Student: The target is an SRPBCC family protein from Pseudonocardiaceae. What is its site like?

Tutor: Loops rich in aromatic residues and glycine lie beside strands and helices, making a largely hydrophobic surface with a few charges. All the structures and binding effects we discuss are predictions, not measurements.

Student: Here is the target: MADGEPLVEVSAVVTTSPEAVWARVLQVLRGAGTGYVTLEVDEVRRAAAIQGGWWYRGEWRVDAVGDGARLTHRVRNVARRGRWAVPLANRLFIGYRQRVEREFAAFVADLPG

And the starting minibinder, of 67 residues: GEKEKKLLEEIFEVMLEEIERDPEAIPDAKPAFEFLKSPDYKGLDPETKERLIKRYEEILEKVKKNQ

A model of the two together, with the target as the first chain:
Amino acid sequence: MADGEPLVEVSAVVTTSPEAVWARVLQVLRGAGTGYVTLEVDEVRRAAAIQGGWWYRGEWRVDAVGDGARLTHRVRNVARRGRWAVPLANRLFIGYRQRVEREFAAFVADLPG
Amino acid sequence: GEKEKKLLEEIFEVMLEEIERDPEAIPDAKPAFEFLKSPDYKGLDPETKERLIKRYEEILEKVKKNQ
């Protein structure tokens, strides 16, 4: 288990308040978290995770920076079975990283303020 | 090359095995199959691509009917 290095990490500093960014993160995650995924939320740390049934763990964290916030999203490989295939798929399918980056940028662009 | 295509096929086979074993794995594999379905994706021979997509969709249909 390697908690230190994610498959993908994206981050942005925004002028939206930490409270507003956090509310938006939760709104999106709760809207998406149905069926076969588990949503974990830590209100104190403003950290959340979506956990799939095999390899996917997507993490979000909101930190205060001045009056604004730093939003960080990490995608981790937590597979027990077939673990080797996941990072190779990510490296060979460059579009997977690009998809995460694109979706993150769209999320940031849609923040209030 | 042929080594890269074989490796890519093995990666998709692992994904198919996981989603066939446990439907809870489907969300984890879905983005890879979305890339495979893309008309612009050229990493595998068309015949191999079609076979893998057909198996993926068959698994999804079985899970849906068992719901």

What does Glu18→Phe/Pro27→Phe do to the binder?

Tutor: That mutant is less likely to bind than the start, by the model. Glu18 lies against target Trp54 and Arg81, and Pro27 against target Tyr36 and Val37. Two bulky rings may fit poorly there, but the mutant's placement is too uncertain to tell. The start stays.

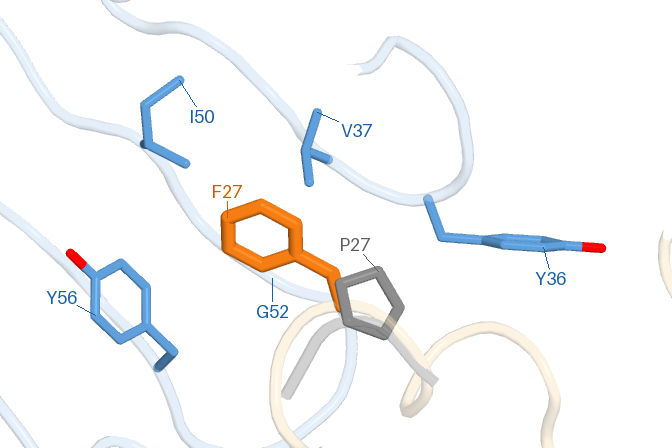
Pro27→Phe near target Tyr36, Val37 and Tyr56, with the old side chain gray, the new one orange and target residues blue. In every panel, a dashed line is a polar contact in that particular model; the text goes by what most predictions agree on, which may be fewer bonds.

Student: And Phe35→Lys?

Tutor: It is superior by the score and becomes the best design so far. Phe35 only grazes target Arg99, whereas Lys35 rests on target Phe93, although binder Ala25 loosens from target Trp54. Lysine's flexible hydrocarbon stem may reach the Phe93 ring more easily.

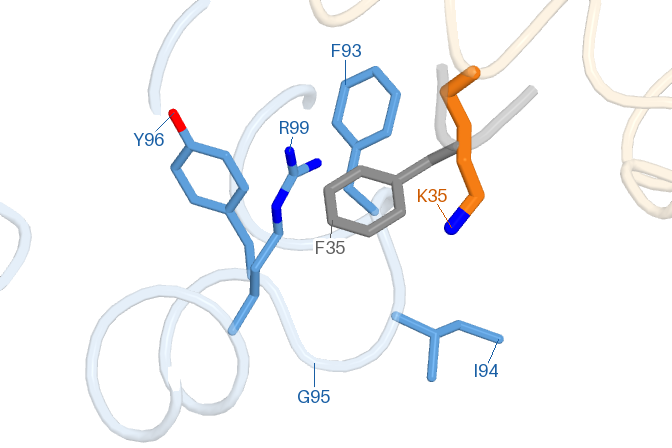
Phe35→Lys beside target Phe93, Tyr96 and Arg99.

Student: Building on that, what about Leu8→Val/Glu10→Gln/Ala25→Gln/Pro27→Val?

Tutor: The model makes it far less likely to bind, so it is dropped. Leu8 normally meets target Leu92, and Pro27 target Tyr36 and Val37. Shortening one and removing the other's rigid ring could disturb the fit, but with no reliable complex, none of the four can be singled out.

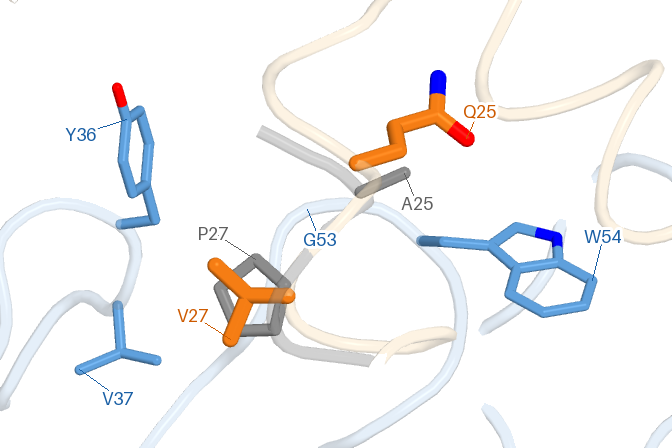
Ala25→Gln/Pro27→Val with target Tyr36, Val37, Gly53 and Trp54.

Student: How does Leu8→Phe/Glu10→Asp/Glu18→Lys/Glu24→Lys fare?

Tutor: By the score it is far inferior to the best design so far. Its new contacts are uncertain, but Glu18 sits by target Arg81, where a lysine would put two positive charges together. Repulsion is one plausible cause; aspartate's poor helix propensity at binder position 10 is another.

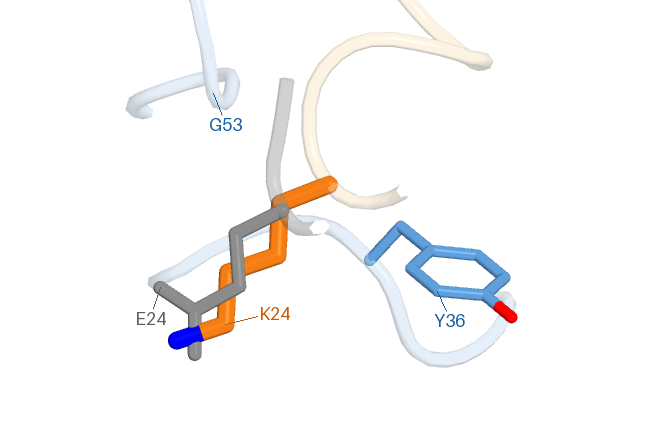
Glu24→Lys next to target Tyr36 and Gly53.

Student: What happens with Met15→Asp?

Tutor: Binding becomes far less likely, by the model. Met15, in the binder's first helix, leans on target Trp54, and the mutant finds no convincing position. A short, charged side chain presumably cannot cover that ring, and is costly to shield from water.

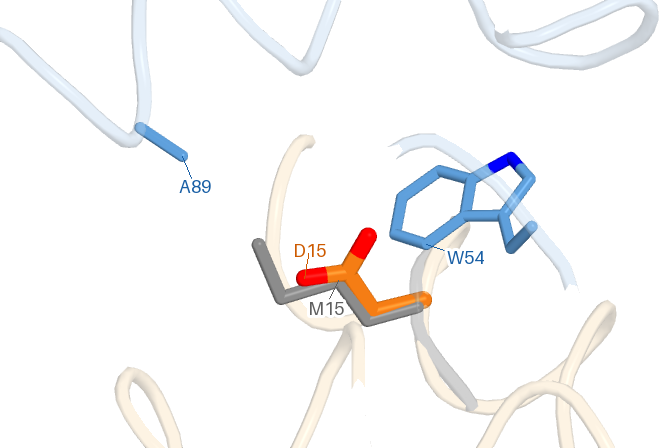
Met15→Asp, overlaid on the earlier design's pose, with target Trp54 and Ala89.

Student: And Leu7→Val/Glu10→Met/Glu18→Asp/Asp28→Leu?

Tutor: It is far inferior by the score, and no dependable complex emerges. Binder Asp28 hydrogen-bonds to the target backbone at Gly53, Trp54, Trp55 and Tyr56, which a leucine side chain cannot do. That is a likely cost, though shortening Leu7 at target Leu88 or Glu18 at target Arg81 may also matter.

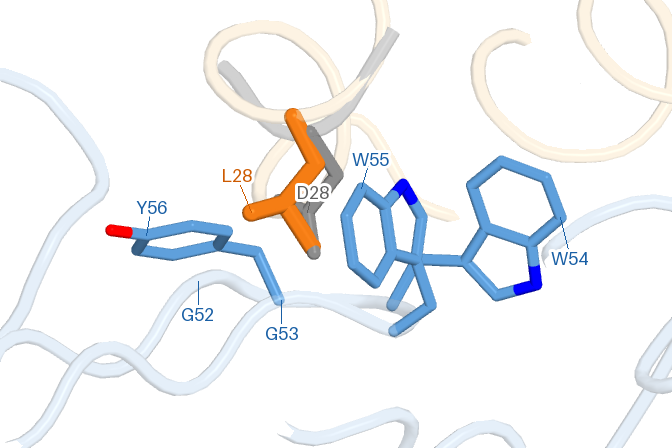
Asp28→Leu, overlaid on the earlier design's pose, with target Gly52 through Tyr56.

Student: What about Glu24→Lys alone?

Tutor: This mutant is more likely to bind, by the model, and Lys24 is carried forward with Lys35. The backbone hydrogen bond to target Gly53 persists, and the lysine adds contact with target Tyr36, which may explain the gain. So the earlier mutant containing Lys24 probably suffers from its other substitutions.

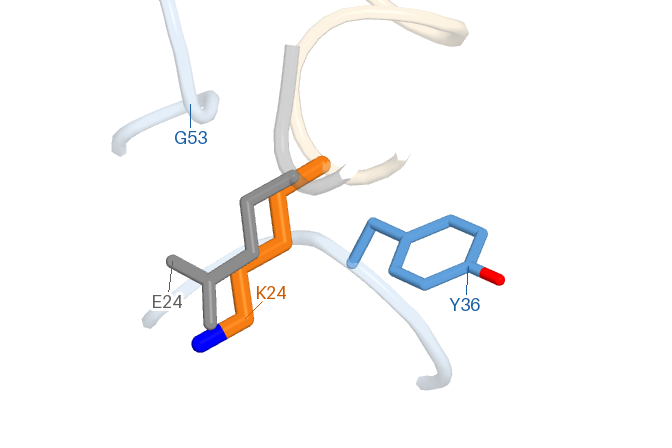
Glu24→Lys with target Tyr36 and Gly53.

Student: How does Glu4→His/Leu8→Ala compare?

Tutor: It is about level by the score, and is not kept. His4 loses a faint touch on target Leu92; Ala8 also leaves Leu92 but retains target Phe93. Binder Ala32 loses its contact with Phe93, and Lys35 a hydrogen bond to it. Perhaps in compensation, binder Ile11 reaches Phe93 and binder Gln67 hydrogen-bonds to target Tyr36.

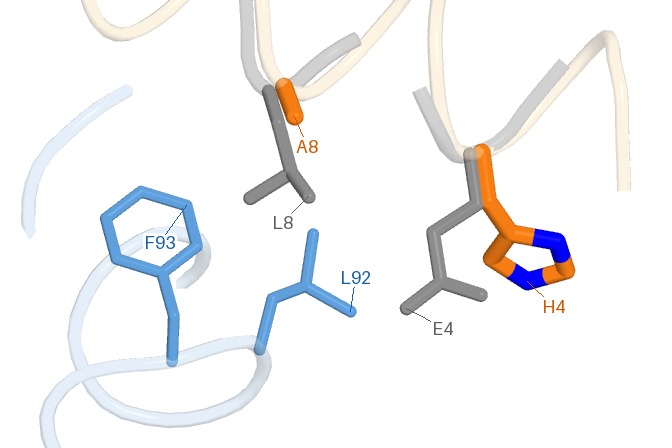
Glu4→His/Leu8→Ala beside target Leu92 and Phe93.

Student: And Ala25→Arg?

Tutor: By the model, it is far less likely to bind. Ala25, in the binder's second helix, just brushes target Gly53 and Trp54, and the mutant cannot be placed with confidence. Light contact need not mean spare room: a long side chain may crowd this loop.

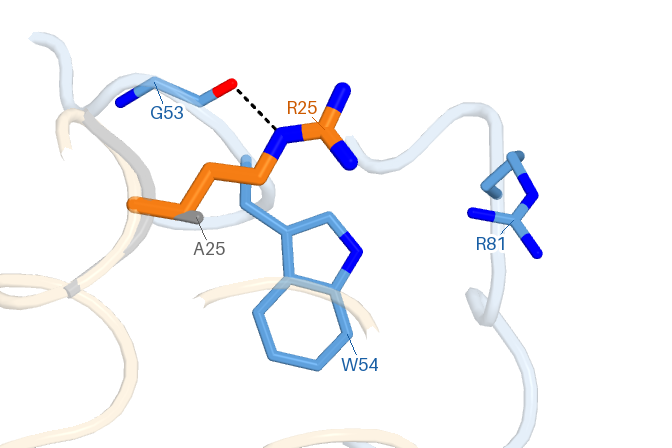
Ala25→Arg near target Gly53, Trp54 and Arg81.

Student: What comes of Leu8→Asp/Lys35→Tyr?

Tutor: A mutant far inferior by the score. Both new residues touch target Phe93, but Asp8 loses target Leu92, and Tyr35 lacks lysine's hydrogen bond to the Phe93 backbone. The Ala8 mutant tolerates both losses, so a carboxylate against hydrophobic surface is a reasonable suspect, though it is not isolated. Binder Val14 also leaves target Trp54.

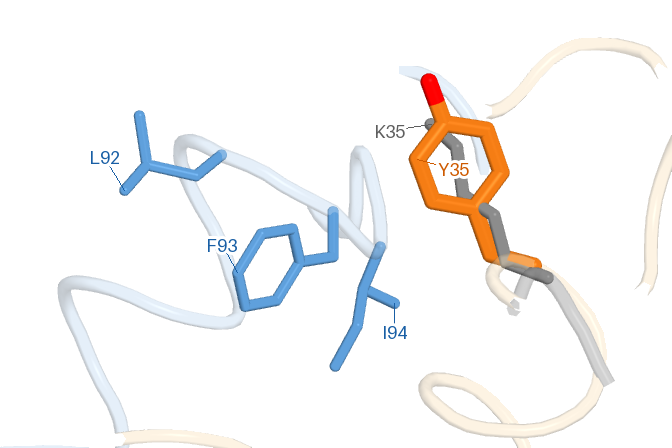
Lys35→Tyr with target Leu92, Phe93 and Ile94.

Student: And Glu4→Lys/Leu8→Ile?

Tutor: The score rates it superior, and both substitutions stay. Lys4 skims target Leu92 as glutamate does, and Ile8 keeps leucine's contacts with target Leu92 and Phe93. Binder Ile11 gains Phe93 while Ala32 loses it, and binder Gln67 bonds to target Tyr36. Those shifts also occur in the Ala8 mutant, so the contacts don't fully explain the gain.

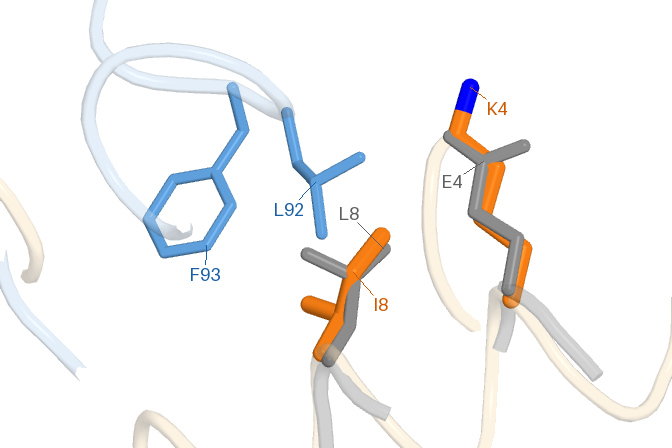
Glu4→Lys/Leu8→Ile beside target Leu92 and Phe93.

Student: What does Ala25→Tyr do?

Tutor: It leaves the design far less likely to bind, by the model. Alanine's light touch on target Gly53 and Trp54 gives way to no trustworthy arrangement. Since arginine and tyrosine both do badly here, size seems a better explanation than charge.

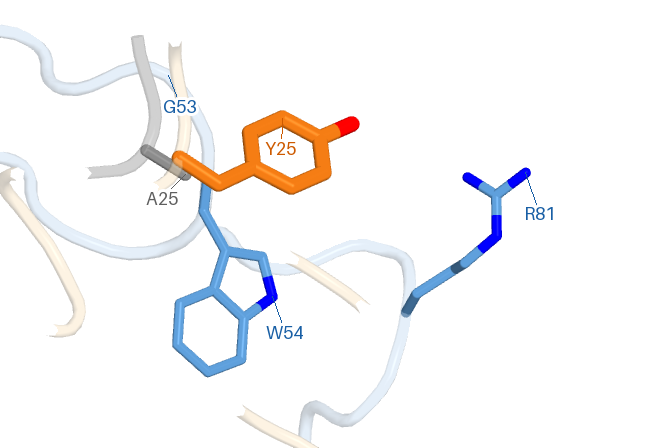
Ala25→Tyr near target Gly53, Trp54 and Arg81.

Student: How about Phe12→Glu/Met15→Ser/Arg21→Met/Pro27→Leu?

Tutor: Far inferior by the score, with its position on the target unresolved. Replacing Arg21 removes a positive charge near target Arg81, but the mutant also turns polar where Phe12 meets target Phe93 and Met15 meets target Trp54. Those losses plausibly outweigh any relief.

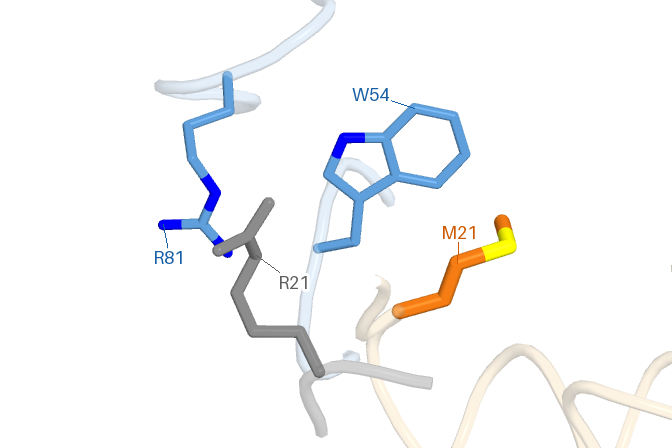
Arg21→Met, overlaid on the earlier design's pose, with target Trp54 and Arg81.

Student: And Pro27→Leu/Pro31→Tyr/Lys35→Val/Tyr41→Phe?

Tutor: The model finds it more likely to bind, and all four are kept. Pro31 hardly reaches target Tyr96 and Arg99, while Tyr31 lies against both and hydrogen-bonds to target Glu103. Leu27 keeps target Val37 and trades Tyr36 for Tyr56. Val35 and Phe41 maintain contact with target Phe93. Tyrosine's reach is an appealing explanation, but the credit belongs to the set.

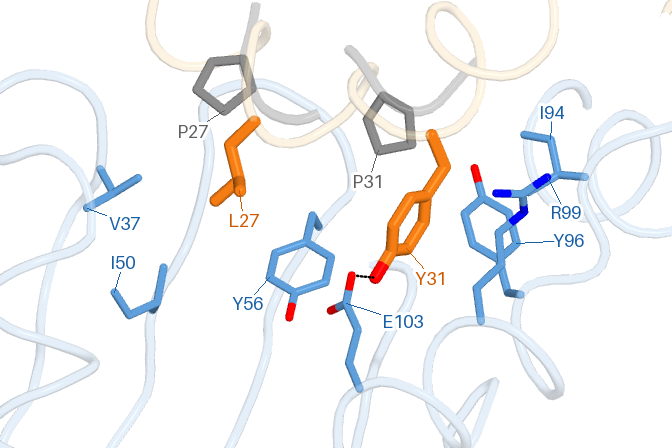
Pro27→Leu/Pro31→Tyr with target Val37, Tyr56, Tyr96, Arg99 and Glu103.

Student: How does Leu7→Met/Met15→Ala/Glu18→Trp/Asp28→Ile fare?

Tutor: It is far less likely to bind, by the model, and has no credible placement. It trims Met15 at target Trp54, and removes both Glu18's salt bridge with target Arg81 and Asp28's hydrogen-bonding carboxylate. Any of these could contribute.

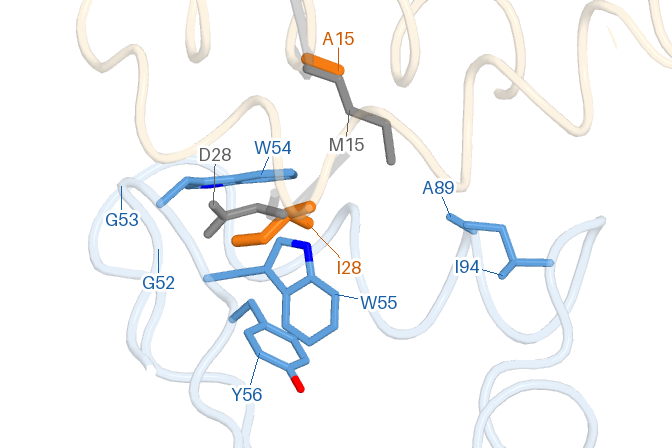
Met15→Ala/Asp28→Ile, overlaid on the earlier design's pose, with target Gly52 through Tyr56, Ala89 and Ile94.

Student: What about Arg21→Pro/Asp28→Pro?

Tutor: It is far inferior by the score and is dropped. Pro21 loses arginine's contact with target Arg81. Pro28 still sits against target Gly52 through Tyr56 and keeps its own backbone bond to Trp55, but aspartate's side-chain hydrogen bonds vanish. Filling the space is apparently not enough, though either proline could also distort its helix.

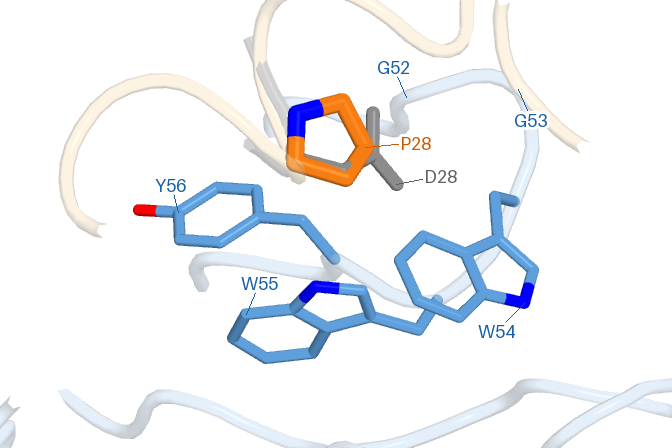
Asp28→Pro with target Gly52 through Tyr56.

Student: Which design is best overall?

Tutor: The one carrying Glu4→Lys/Leu8→Ile/Glu24→Lys/Pro27→Leu/Pro31→Tyr/Phe35→Val/Tyr41→Phe. By the model it is far more likely to bind than the start, with a confidently predicted interface.

Its sequence: GEKKKKLIEEIFEVMLEEIERDPKAILDAKYAFEVLKSPDFKGLDPETKERLIKRYEEILEKVKKNQ

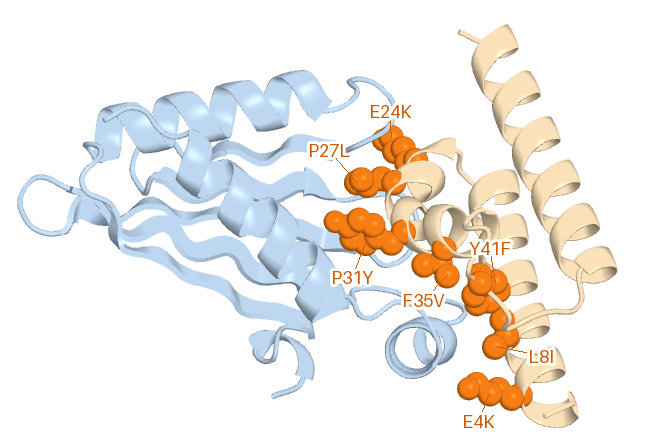
The final complex, target pale blue and binder pale orange, with side chains that differ from the start as orange spheres.

Student: So what does this target want from a binder?

Tutor: The predictions favor a hydrophobic face on the first helix: Leu7, Ile8, Ile11, Phe12, Val14 and Met15 covering target Trp54, Trp84, Leu88, Leu92 and Phe93, with binder Glu18 pairing with target Arg81. On the second helix they favor Asp28 bonding to the target backbone from Gly53 to Tyr56, Lys24 against target Tyr36, and a small residue at 25. Binder Leu27, Tyr31, Val35 and Phe41 are favored as a group. The predictions disfavor bulk at binder position 25 and aspartate at 15 and, less certainly because other substitutions come along, a negative charge at 8 or the loss of Glu18 or Asp28.